Reading a nanobody's grip on the repressor NsrR

A binder for this patch of the target, the HTH-type transcriptional repressor NsrR from Deinococcus, has to solve two problems at once. The surface offers greasy side chains that want to be covered, but positive charges sit among them, and stretches of exposed backbone look for hydrogen-bonding partners. A good partner must be oily, charged and polar, each in the right place. Nothing here was measured in a laboratory: the structures and the effects on binding are all computational predictions.

The target's sequence: MQVTRFTDLSLRLLMHLMQTPDHSRATVQEVADRFNVPYNHLNKVAHALSKMGIIQGSKGKNGGIRLVKAPSEVRLGDLVRLTEPQADIIDCNIGPCPLRGNCKLKCVLVDAREAFYAKLNEYTLADVAATPFIQLEAQ

The starting nanobody, which serves as the first reference: EVQLQASGGGLVQAGGSLRLSCAASRSIFGSIAMGWYRQAPGKQRELVASIGWTGTTEYPDSVKGRFAISRDNAENTVYLQMNSLKPEDTAVYYCNTEFPYEGDFWGQGTQVTVSS

Here is the predicted structure of the unmutated complex.
Amino acid sequence: MQVTRFTDLSLRLLMHLMQTPDHSRATVQEVADRFNVPYNHLNKVAHALSKMGIIQGSKGKNGGIRLVKAPSEVRLGDLVRLTEPQADIIDCNIGPCPLRGNCKLKCVLVDAREAFYAKLNEYTLADVAATPFIQLEAQ
Amino acid sequence: EVQLQASGGGLVQAGGSLRLSCAASRSIFGSIAMGWYRQAPGKQRELVASIGWTGTTEYPDSVKGRFAISRDNAENTVYLQMNSLKPEDTAVYYCNTEFPYEGDFWGQGTQVTVSS
Repeated sequence: MQVTRFTDLSLRLLMHLMQTPDHSRATVQEVADRFNVPYNHLNKVAHALSKMGIIQGSKGKNGGIRLVKAPSEVRLGDLVRLTEPQADIIDCNIGPCPLRGNCKLKCVLVDAREAFYAKLNEYTLADVAATPFIQLEAQ
Repeated sequence: EVQLQASGGGLVQAGGSLRLSCAASRSIFGSIAMGWYRQAPGKQRELVASIGWTGTTEYPDSVKGRFAISRDNAENTVYLQMNSLKPEDTAVYYCNTEFPYEGDFWGQGTQVTVSS
């Protein structure tokens, strides 16, 4: 099981913003260059996070993006669930419990998914961003 | 698919108040933002209030201090409290919600008319 690229970039962007000393702002282009990812991919992520109210963007000389929601107030499971596709694990699109065997498997998989998010919700964004970045040579 | 039902519009005298409601057909907790927009005849639709997943609100200067957006996740409903109404606020008001993968969903709108 692997999180989507959108979730991965969301988490990386937020951790980068939390670890930028004295400058809670960065441009989307600067972060895209640092992560070696296309600007348009990261810009879509930044736009969604801004609409959620987690970051804020501004234009101009001191423009860029910054965190506006305290990382200790963002539960990791809630964030990952929001940035992941919300499609059902198994499509059971006709009435309640169509077949005993298939219905039971869906229930077990749904329970496992909810346990995954519940476990992540034991942590905040602040808890996972406490690890400092390793300094790398500029290339 | 999300269906949005906007209600609460009507005719009101200037200085009056109205409260708009927008009921969603499924949970709004998973949306990245909910908003109210308005469109007067001959004008483009414009944002009048938004509320993000974190509860952060935004308003244009034209309504700031007079309008307040709120949400009730348990009832899957978003509200717009409109106070100190002016004739310029006359428009059809639309609610919307955005989901990351499903895009934007719009209600049918409700008419607000403010007489002088």

Residues are numbered sequentially along each chain, so antibody numbering schemes do not apply. In the starting model, the binder's first loop places Ile32 on the target's Ala48, Met52 and Leu82, with Ala33 against Lys51. In the second loop, Trp53 covers Met52, Ile54, Asp78 and Leu82, and both Trp53 and Thr54 pair backbone to backbone with Met52. In the third loop, Glu98 forms a salt bridge with Lys51, while Tyr101 reaches Thr4, Thr83, Glu84 and Pro85.

Does Phe29→Tyr + Tyr101→Thr strengthen or weaken the complex with the target? It is predicted to weaken it greatly, so the reference stays. Phe29 only grazes the target's Asp78, whereas Tyr101 hydrogen-bonds to Thr4 and to the backbone of Thr83 and lies against Thr83, Glu84 and Pro85. The mutant yields no trustworthy placement on the target, so its new contacts can't be read. Losing the large aromatic ring of Tyr101 may contribute, but the two changes can't be separated.

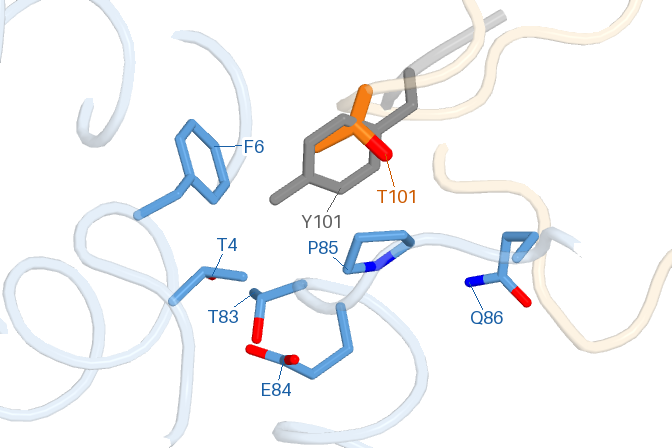
Tyr101→Thr in close-up, with the old side chain gray, the new one orange, and the target's Thr4, Phe6, Thr83, Glu84, Pro85 and Gln86 blue. These views use one predicted model apiece and draw its polar contacts as dashes; only those that persist from model to model count as bonds in the text.

I'm tempted to drop Thr54→Glu + Pro100→His from the panel. Would that mean missing a better binder? No, drop it; predicted binding falls sharply, and the reference is unchanged. Thr54 hydrogen-bonds to the backbone of the target's Met52 and Gly53 and packs against Gly53 and Lys69; Pro100 merely brushes Leu82. No reliable pose emerges for the mutant. A negative charge near Lys69 might have looked attractive, yet the model gives no sign of a benefit, and the contacts can't say which change does the harm.

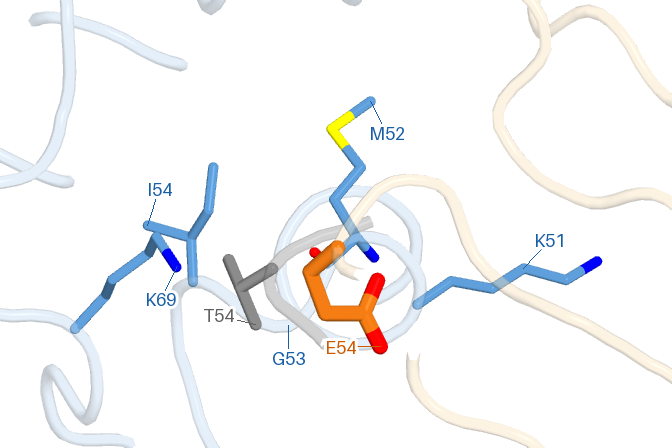
Thr54→Glu in close-up, with the target's Lys51, Met52, Gly53, Ile54 and Lys69.

Say whether Ile32→Leu + Gly52→Glu raises binding. It doesn't; it is predicted to lower it by a wide margin, and the reference holds. Ile32 covers the target's Ala48, Met52 and Leu82, and Gly52 lies lightly beside Lys51 and Met52. Leucine is as oily as isoleucine, so the bulkier, charged glutamate is the likelier culprit. That is only an inference, because the model cannot place this mutant with confidence.

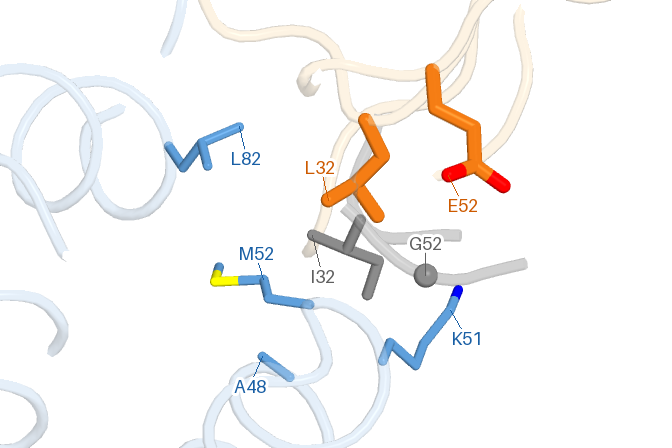
Ile32→Leu and Gly52→Glu in close-up, with the target's Ala48, Lys51, Met52 and Leu82.

What happens to binding in the Thr54→Val + Pro100→Leu variant? It likely goes up, and this mutant becomes the new reference. Val54 gives up the side-chain hydrogen bonds of Thr54 but keeps the backbone pairing with the target's Met52, adds a backbone hydrogen bond to Lys69, and packs on Gly53, Ile54 and Lys69. Leu100 now covers Phe6 and Thr83, where Pro100 only brushed Leu82. Elsewhere, Tyr101 loses its bond to Thr4. Extra oily contact plausibly explains the gain, though the two changes share the credit.

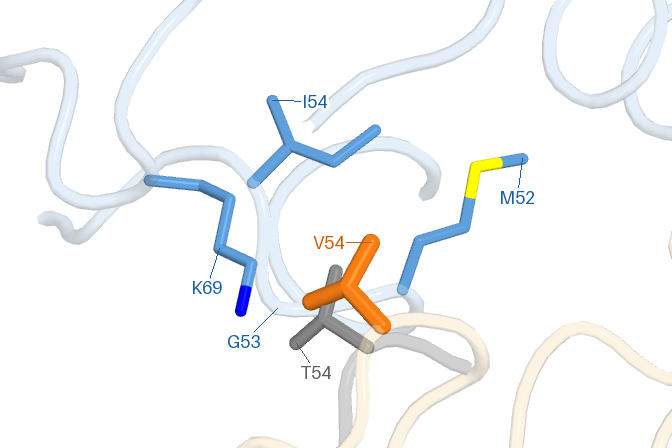
Thr54→Val in close-up, with the target's Met52, Gly53, Ile54 and Lys69.

Evaluate how Ala33→Asp + Thr56→Asn affects this binder compared with the running best. It probably matches the reference, which therefore stays. Ala33 packs against the target's Lys51, but Asp33 makes only slight contact there despite its opposite charge. Thr56 hydrogen-bonds to the backbone of Gly53; Asn56 still packs on Gly53 without that bond. Neither loss seems costly in the prediction, unless one change is offsetting the other.

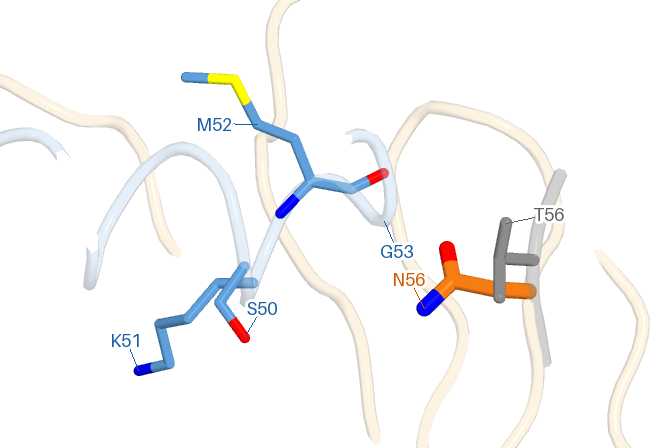
Thr56→Asn in close-up, with the target's Ser50, Lys51, Met52 and Gly53.

If you tried Gly52→Pro + Tyr101→Phe in the binder, what outcome for binding would you anticipate? A steep predicted decline, leaving the reference in place. Pro52 packs on the target's Met52. Phe101 keeps its ring against Glu84 and Pro85 and adds Phe6, but it lacks the hydroxyl and so loses the hydrogen bond to the backbone of Thr83. New contacts to Gln86 appear elsewhere. That missing bond may matter, but the contacts alone don't explain so large a drop.

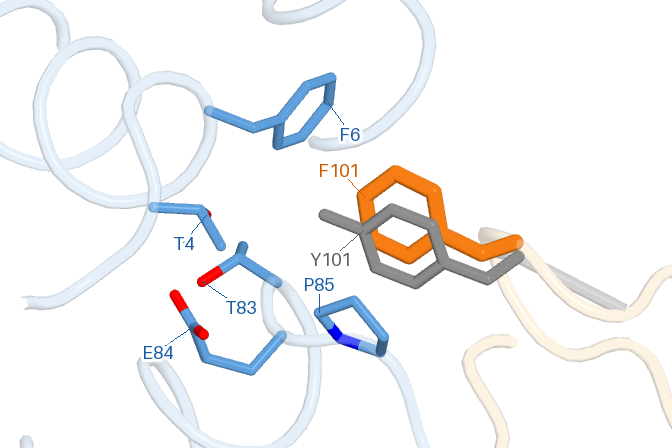
Tyr101→Phe in close-up, with the target's Thr4, Phe6, Thr83, Glu84 and Pro85.

Does Ile32→Thr strengthen or weaken the complex with the target? It is predicted to weaken it, and the reference carries on. This change stands alone, so the effect belongs to it. In the reference, Ile32 packs on the target's Lys51 and Met52; Thr32 keeps only Met52. The likely reason is that threonine is smaller and more polar, and so covers this oily spot less well.

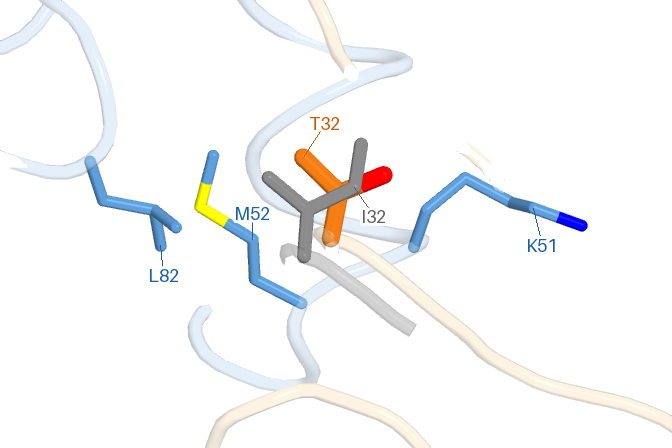
Ile32→Thr in close-up, with the target's Lys51, Met52 and Leu82.

I'm tempted to drop Ile32→Trp + Gly52→Ile from the panel. Would that mean missing a better binder? No, drop it; binding is predicted to decline severely, and the reference remains. Ile32 rests on the target's Lys51 and Met52, with Gly52 just touching the same pair. Both replacements are oily but much larger, and the model finds no dependable arrangement for them. Crowding is a reasonable suspicion, though not one the contacts can confirm.

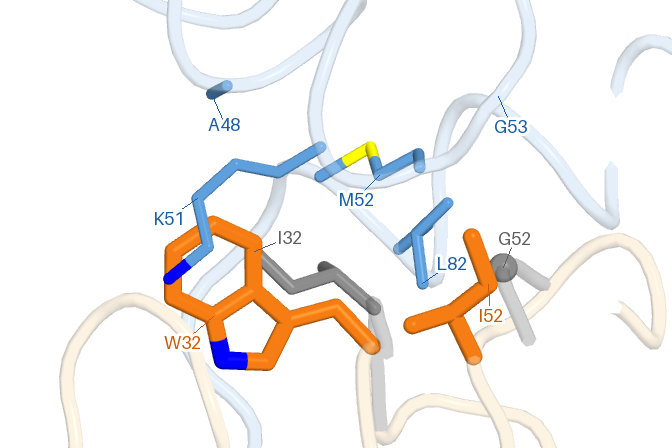
Ile32→Trp and Gly52→Ile in close-up, with the target's Ala48, Lys51, Met52, Gly53 and Leu82.

Say whether Gly52→Ser + Tyr101→Lys raises binding. It doesn't; the prediction is a large loss, so the reference is kept. Ser52 actually gains contact, packing on the target's Met52 and hydrogen-bonding to its backbone. Lys101, however, abandons Thr83, Glu84 and Pro85 and only grazes Phe6. Swapping an aromatic ring for a flexible charged chain probably costs more than the serine's contacts return.

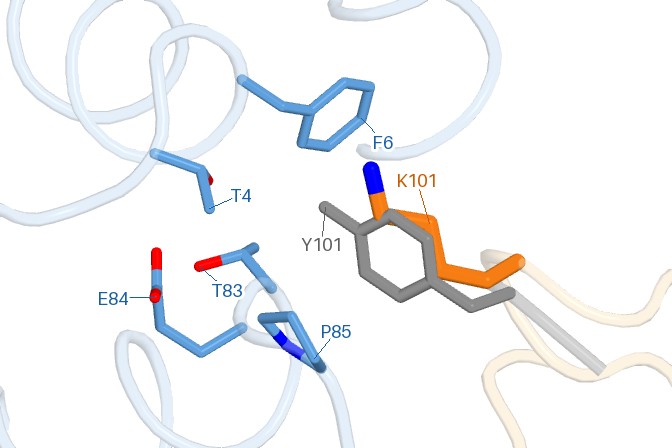
Tyr101→Lys in close-up, with the target's Thr4, Phe6, Thr83, Glu84 and Pro85.

What happens to binding in the Ala33→Ile + Leu100→Ala variant? It likely stays put, and so does the reference. Ile33 packs on the target's Lys51 just as Ala33 does. Ala100 still meets Phe6 but loses Thr83, and Tyr101 loses its hydrogen bond to the Thr83 backbone. Ile32 picks up Ala48, and Phe99 reaches Gln86. These gains may balance the losses, so the result doesn't show that Leu100 is dispensable.

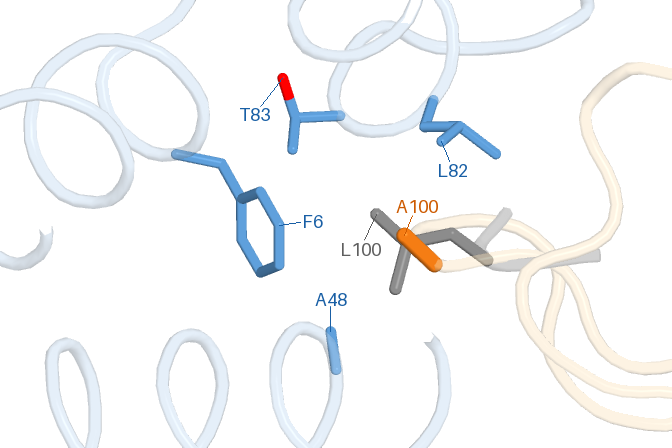
Leu100→Ala in close-up, with the target's Phe6, Ala48, Leu82 and Thr83.

Evaluate how Ala33→Gln + Tyr101→Thr affects this binder compared with the running best. It probably underperforms the reference, which is retained. Gln33 keeps the contact with the target's Lys51. Thr101 holds on to Pro85 alone, losing Thr83, Glu84 and the hydrogen bond to the Thr83 backbone. The smaller side chain's shorter reach is the likelier cause, though the glutamine could also contribute.

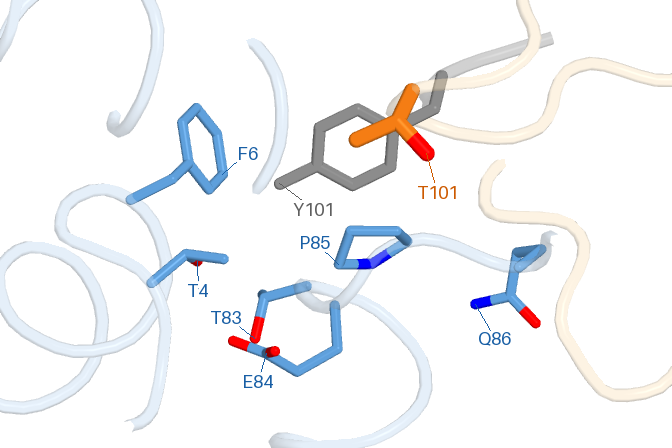
Tyr101→Thr in close-up, now beside the target's Thr4, Phe6, Thr83, Glu84, Pro85 and Gln86.

If you tried Gly52→Val + Glu98→Trp in the binder, what outcome for binding would you anticipate? A severe decline, by the prediction, with no change of reference. Val52 packs more fully on the target's Lys51 and Met52 than Gly52 does. Trp98 also rests on Lys51, but having no negative charge it cannot keep the salt bridge Glu98 makes there. Losing that charge pair is a plausible reason, though valine's share is unknown.

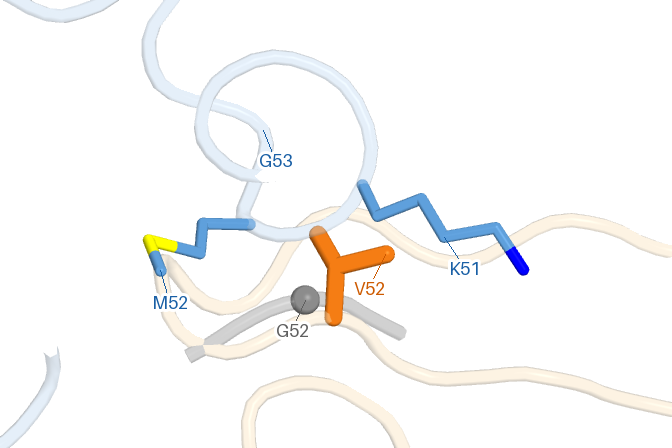
Gly52→Val in close-up, with the target's Lys51, Met52 and Gly53.

Does Gly30→Ser strengthen or weaken the complex with the target? Neither, according to the prediction, and the reference stands. Gly30 sits at the edge of the interface, just touching the target's Leu82, and Ser30 does no more. With so little contact before or after, a flat result is unsurprising.

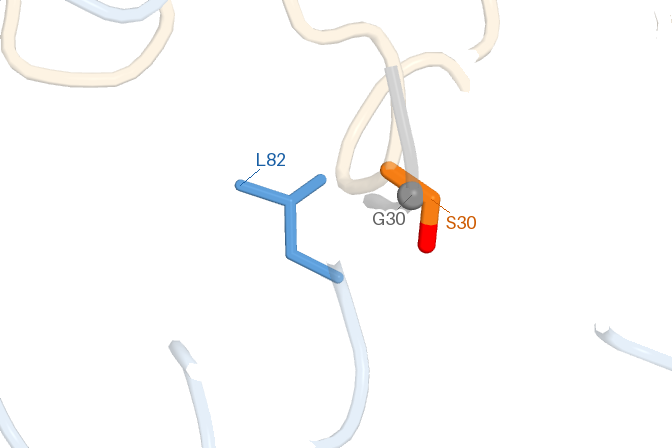
Gly30→Ser in close-up, with the target's Leu82.

I'm tempted to drop Ser31→Met + Tyr101→Pro from the panel. Would that mean missing a better binder? No, drop it; binding is predicted to decline, and the reference is untouched. Met31 stays as marginal against the target's Leu82 as Ser31 was. Pro101 has no lasting contact with the target, so everything Tyr101 did at Thr83, Glu84 and Pro85 is gone. New packing on Ala48 by Ile32 and Leu100 apparently doesn't make up for it.

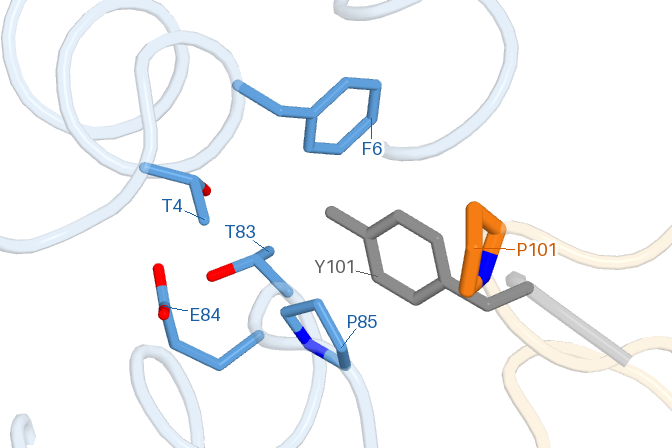
Tyr101→Pro in close-up, with the target's Thr4, Phe6, Thr83, Glu84 and Pro85.

Say whether Gly52→Pro + Leu100→Gln raises binding. It doesn't; it is predicted to lower it drastically, and the reference survives. Leu100 covers the target's Phe6 and Thr83, a poor place for a polar glutamine, while Gly52 lightly meets Lys51 and Met52. The model offers no believable pose, so blame can't be divided between the two changes.

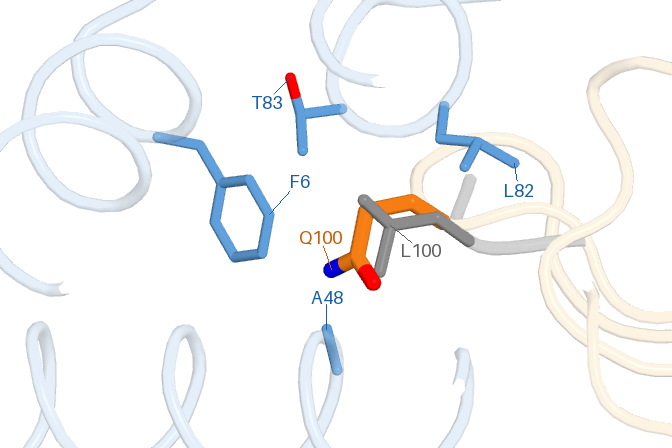
Leu100→Gln in close-up, with the target's Phe6, Ala48, Leu82 and Thr83.

What happens to binding in the Gly30→Asn + Asp104→Glu variant? It likely goes up, and this mutant becomes the reference. Asn30 lightly touches the target's Arg81, Leu82 and Gln86, where Gly30 met only Leu82. Asp104 has no steady contact; the longer Glu104 just reaches Lys51, whose charge is opposite. Phe29 gives up Arg81. Slightly wider polar contact may explain the gain, but neither change can claim it alone.

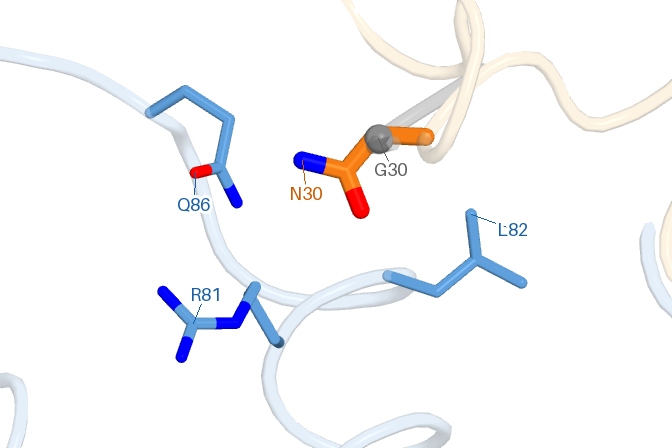
Gly30→Asn in close-up, with the target's Arg81, Leu82 and Gln86.

Evaluate how Gly52→Ala affects this binder compared with the running best. It probably outperforms the reference and takes its place. Made alone, this change earns the credit. Ala52 packs on the target's Met52, which Gly52 barely met; Asn30 now packs on Gln86 and Val54 on Met52, while Ala33 lets go of Lys51. A single small, oily methyl group seems to add contact without demanding much room.

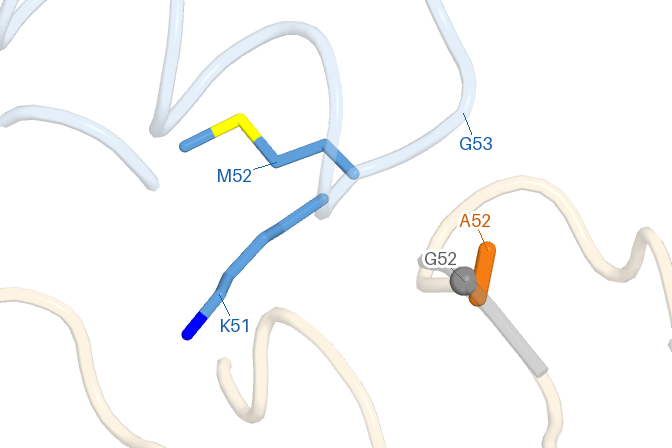
Gly52→Ala in close-up, with the target's Lys51, Met52 and Gly53.

That last mutant is the overall best, predicted to bind far better than the starting nanobody. It carries Gly30→Asn, Gly52→Ala, Thr54→Val, Pro100→Leu and Asp104→Glu.

The final sequence: EVQLQASGGGLVQAGGSLRLSCAASRSIFNSIAMGWYRQAPGKQRELVASIAWVGTTEYPDSVKGRFAISRDNAENTVYLQMNSLKPEDTAVYYCNTEFLYEGEFWGQGTQVTVSS

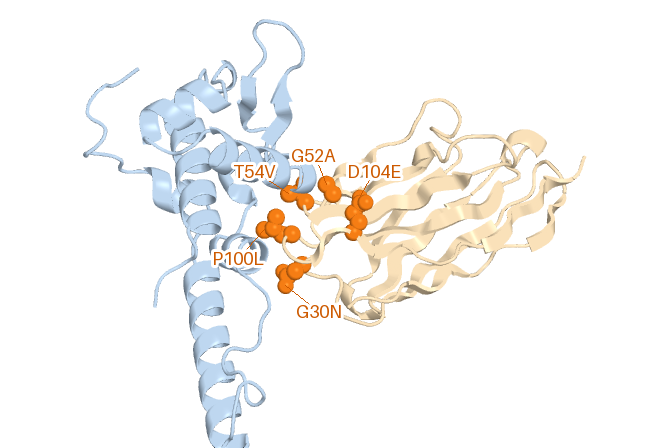
The whole final complex, with the target pale blue, the binder pale orange, and the side chains that differ from the start shown as orange spheres.

What does this target want from a binder? The predictions favor an oily center: Trp53, never varied here, over Met52, Ile54, Asp78 and Leu82, with Ile32 beside it. Threonine at 32 is predicted to weaken binding, while leucine and tryptophan were tried only alongside changes at 52. Position 52 favors alanine. Glutamate, proline, isoleucine, serine and valine there all accompanied large losses, always with a second change, so avoiding them is prudent rather than proven.

At 54, valine is favored over threonine in company with Leu100, whose oily side chain suits Phe6 and Thr83. Keep Tyr101 for both its ring and its hydrogen bond to the Thr83 backbone: threonine, phenylalanine, lysine and proline all came with declines, though never alone. Keep Glu98 opposite Lys51, since its one replacement lost the salt bridge in a much weaker mutant. Position 33 looks tolerant of aspartate and isoleucine. At the rim, asparagine at 30 and glutamate at 104 are favored as a pair, whereas serine at 30 changes little.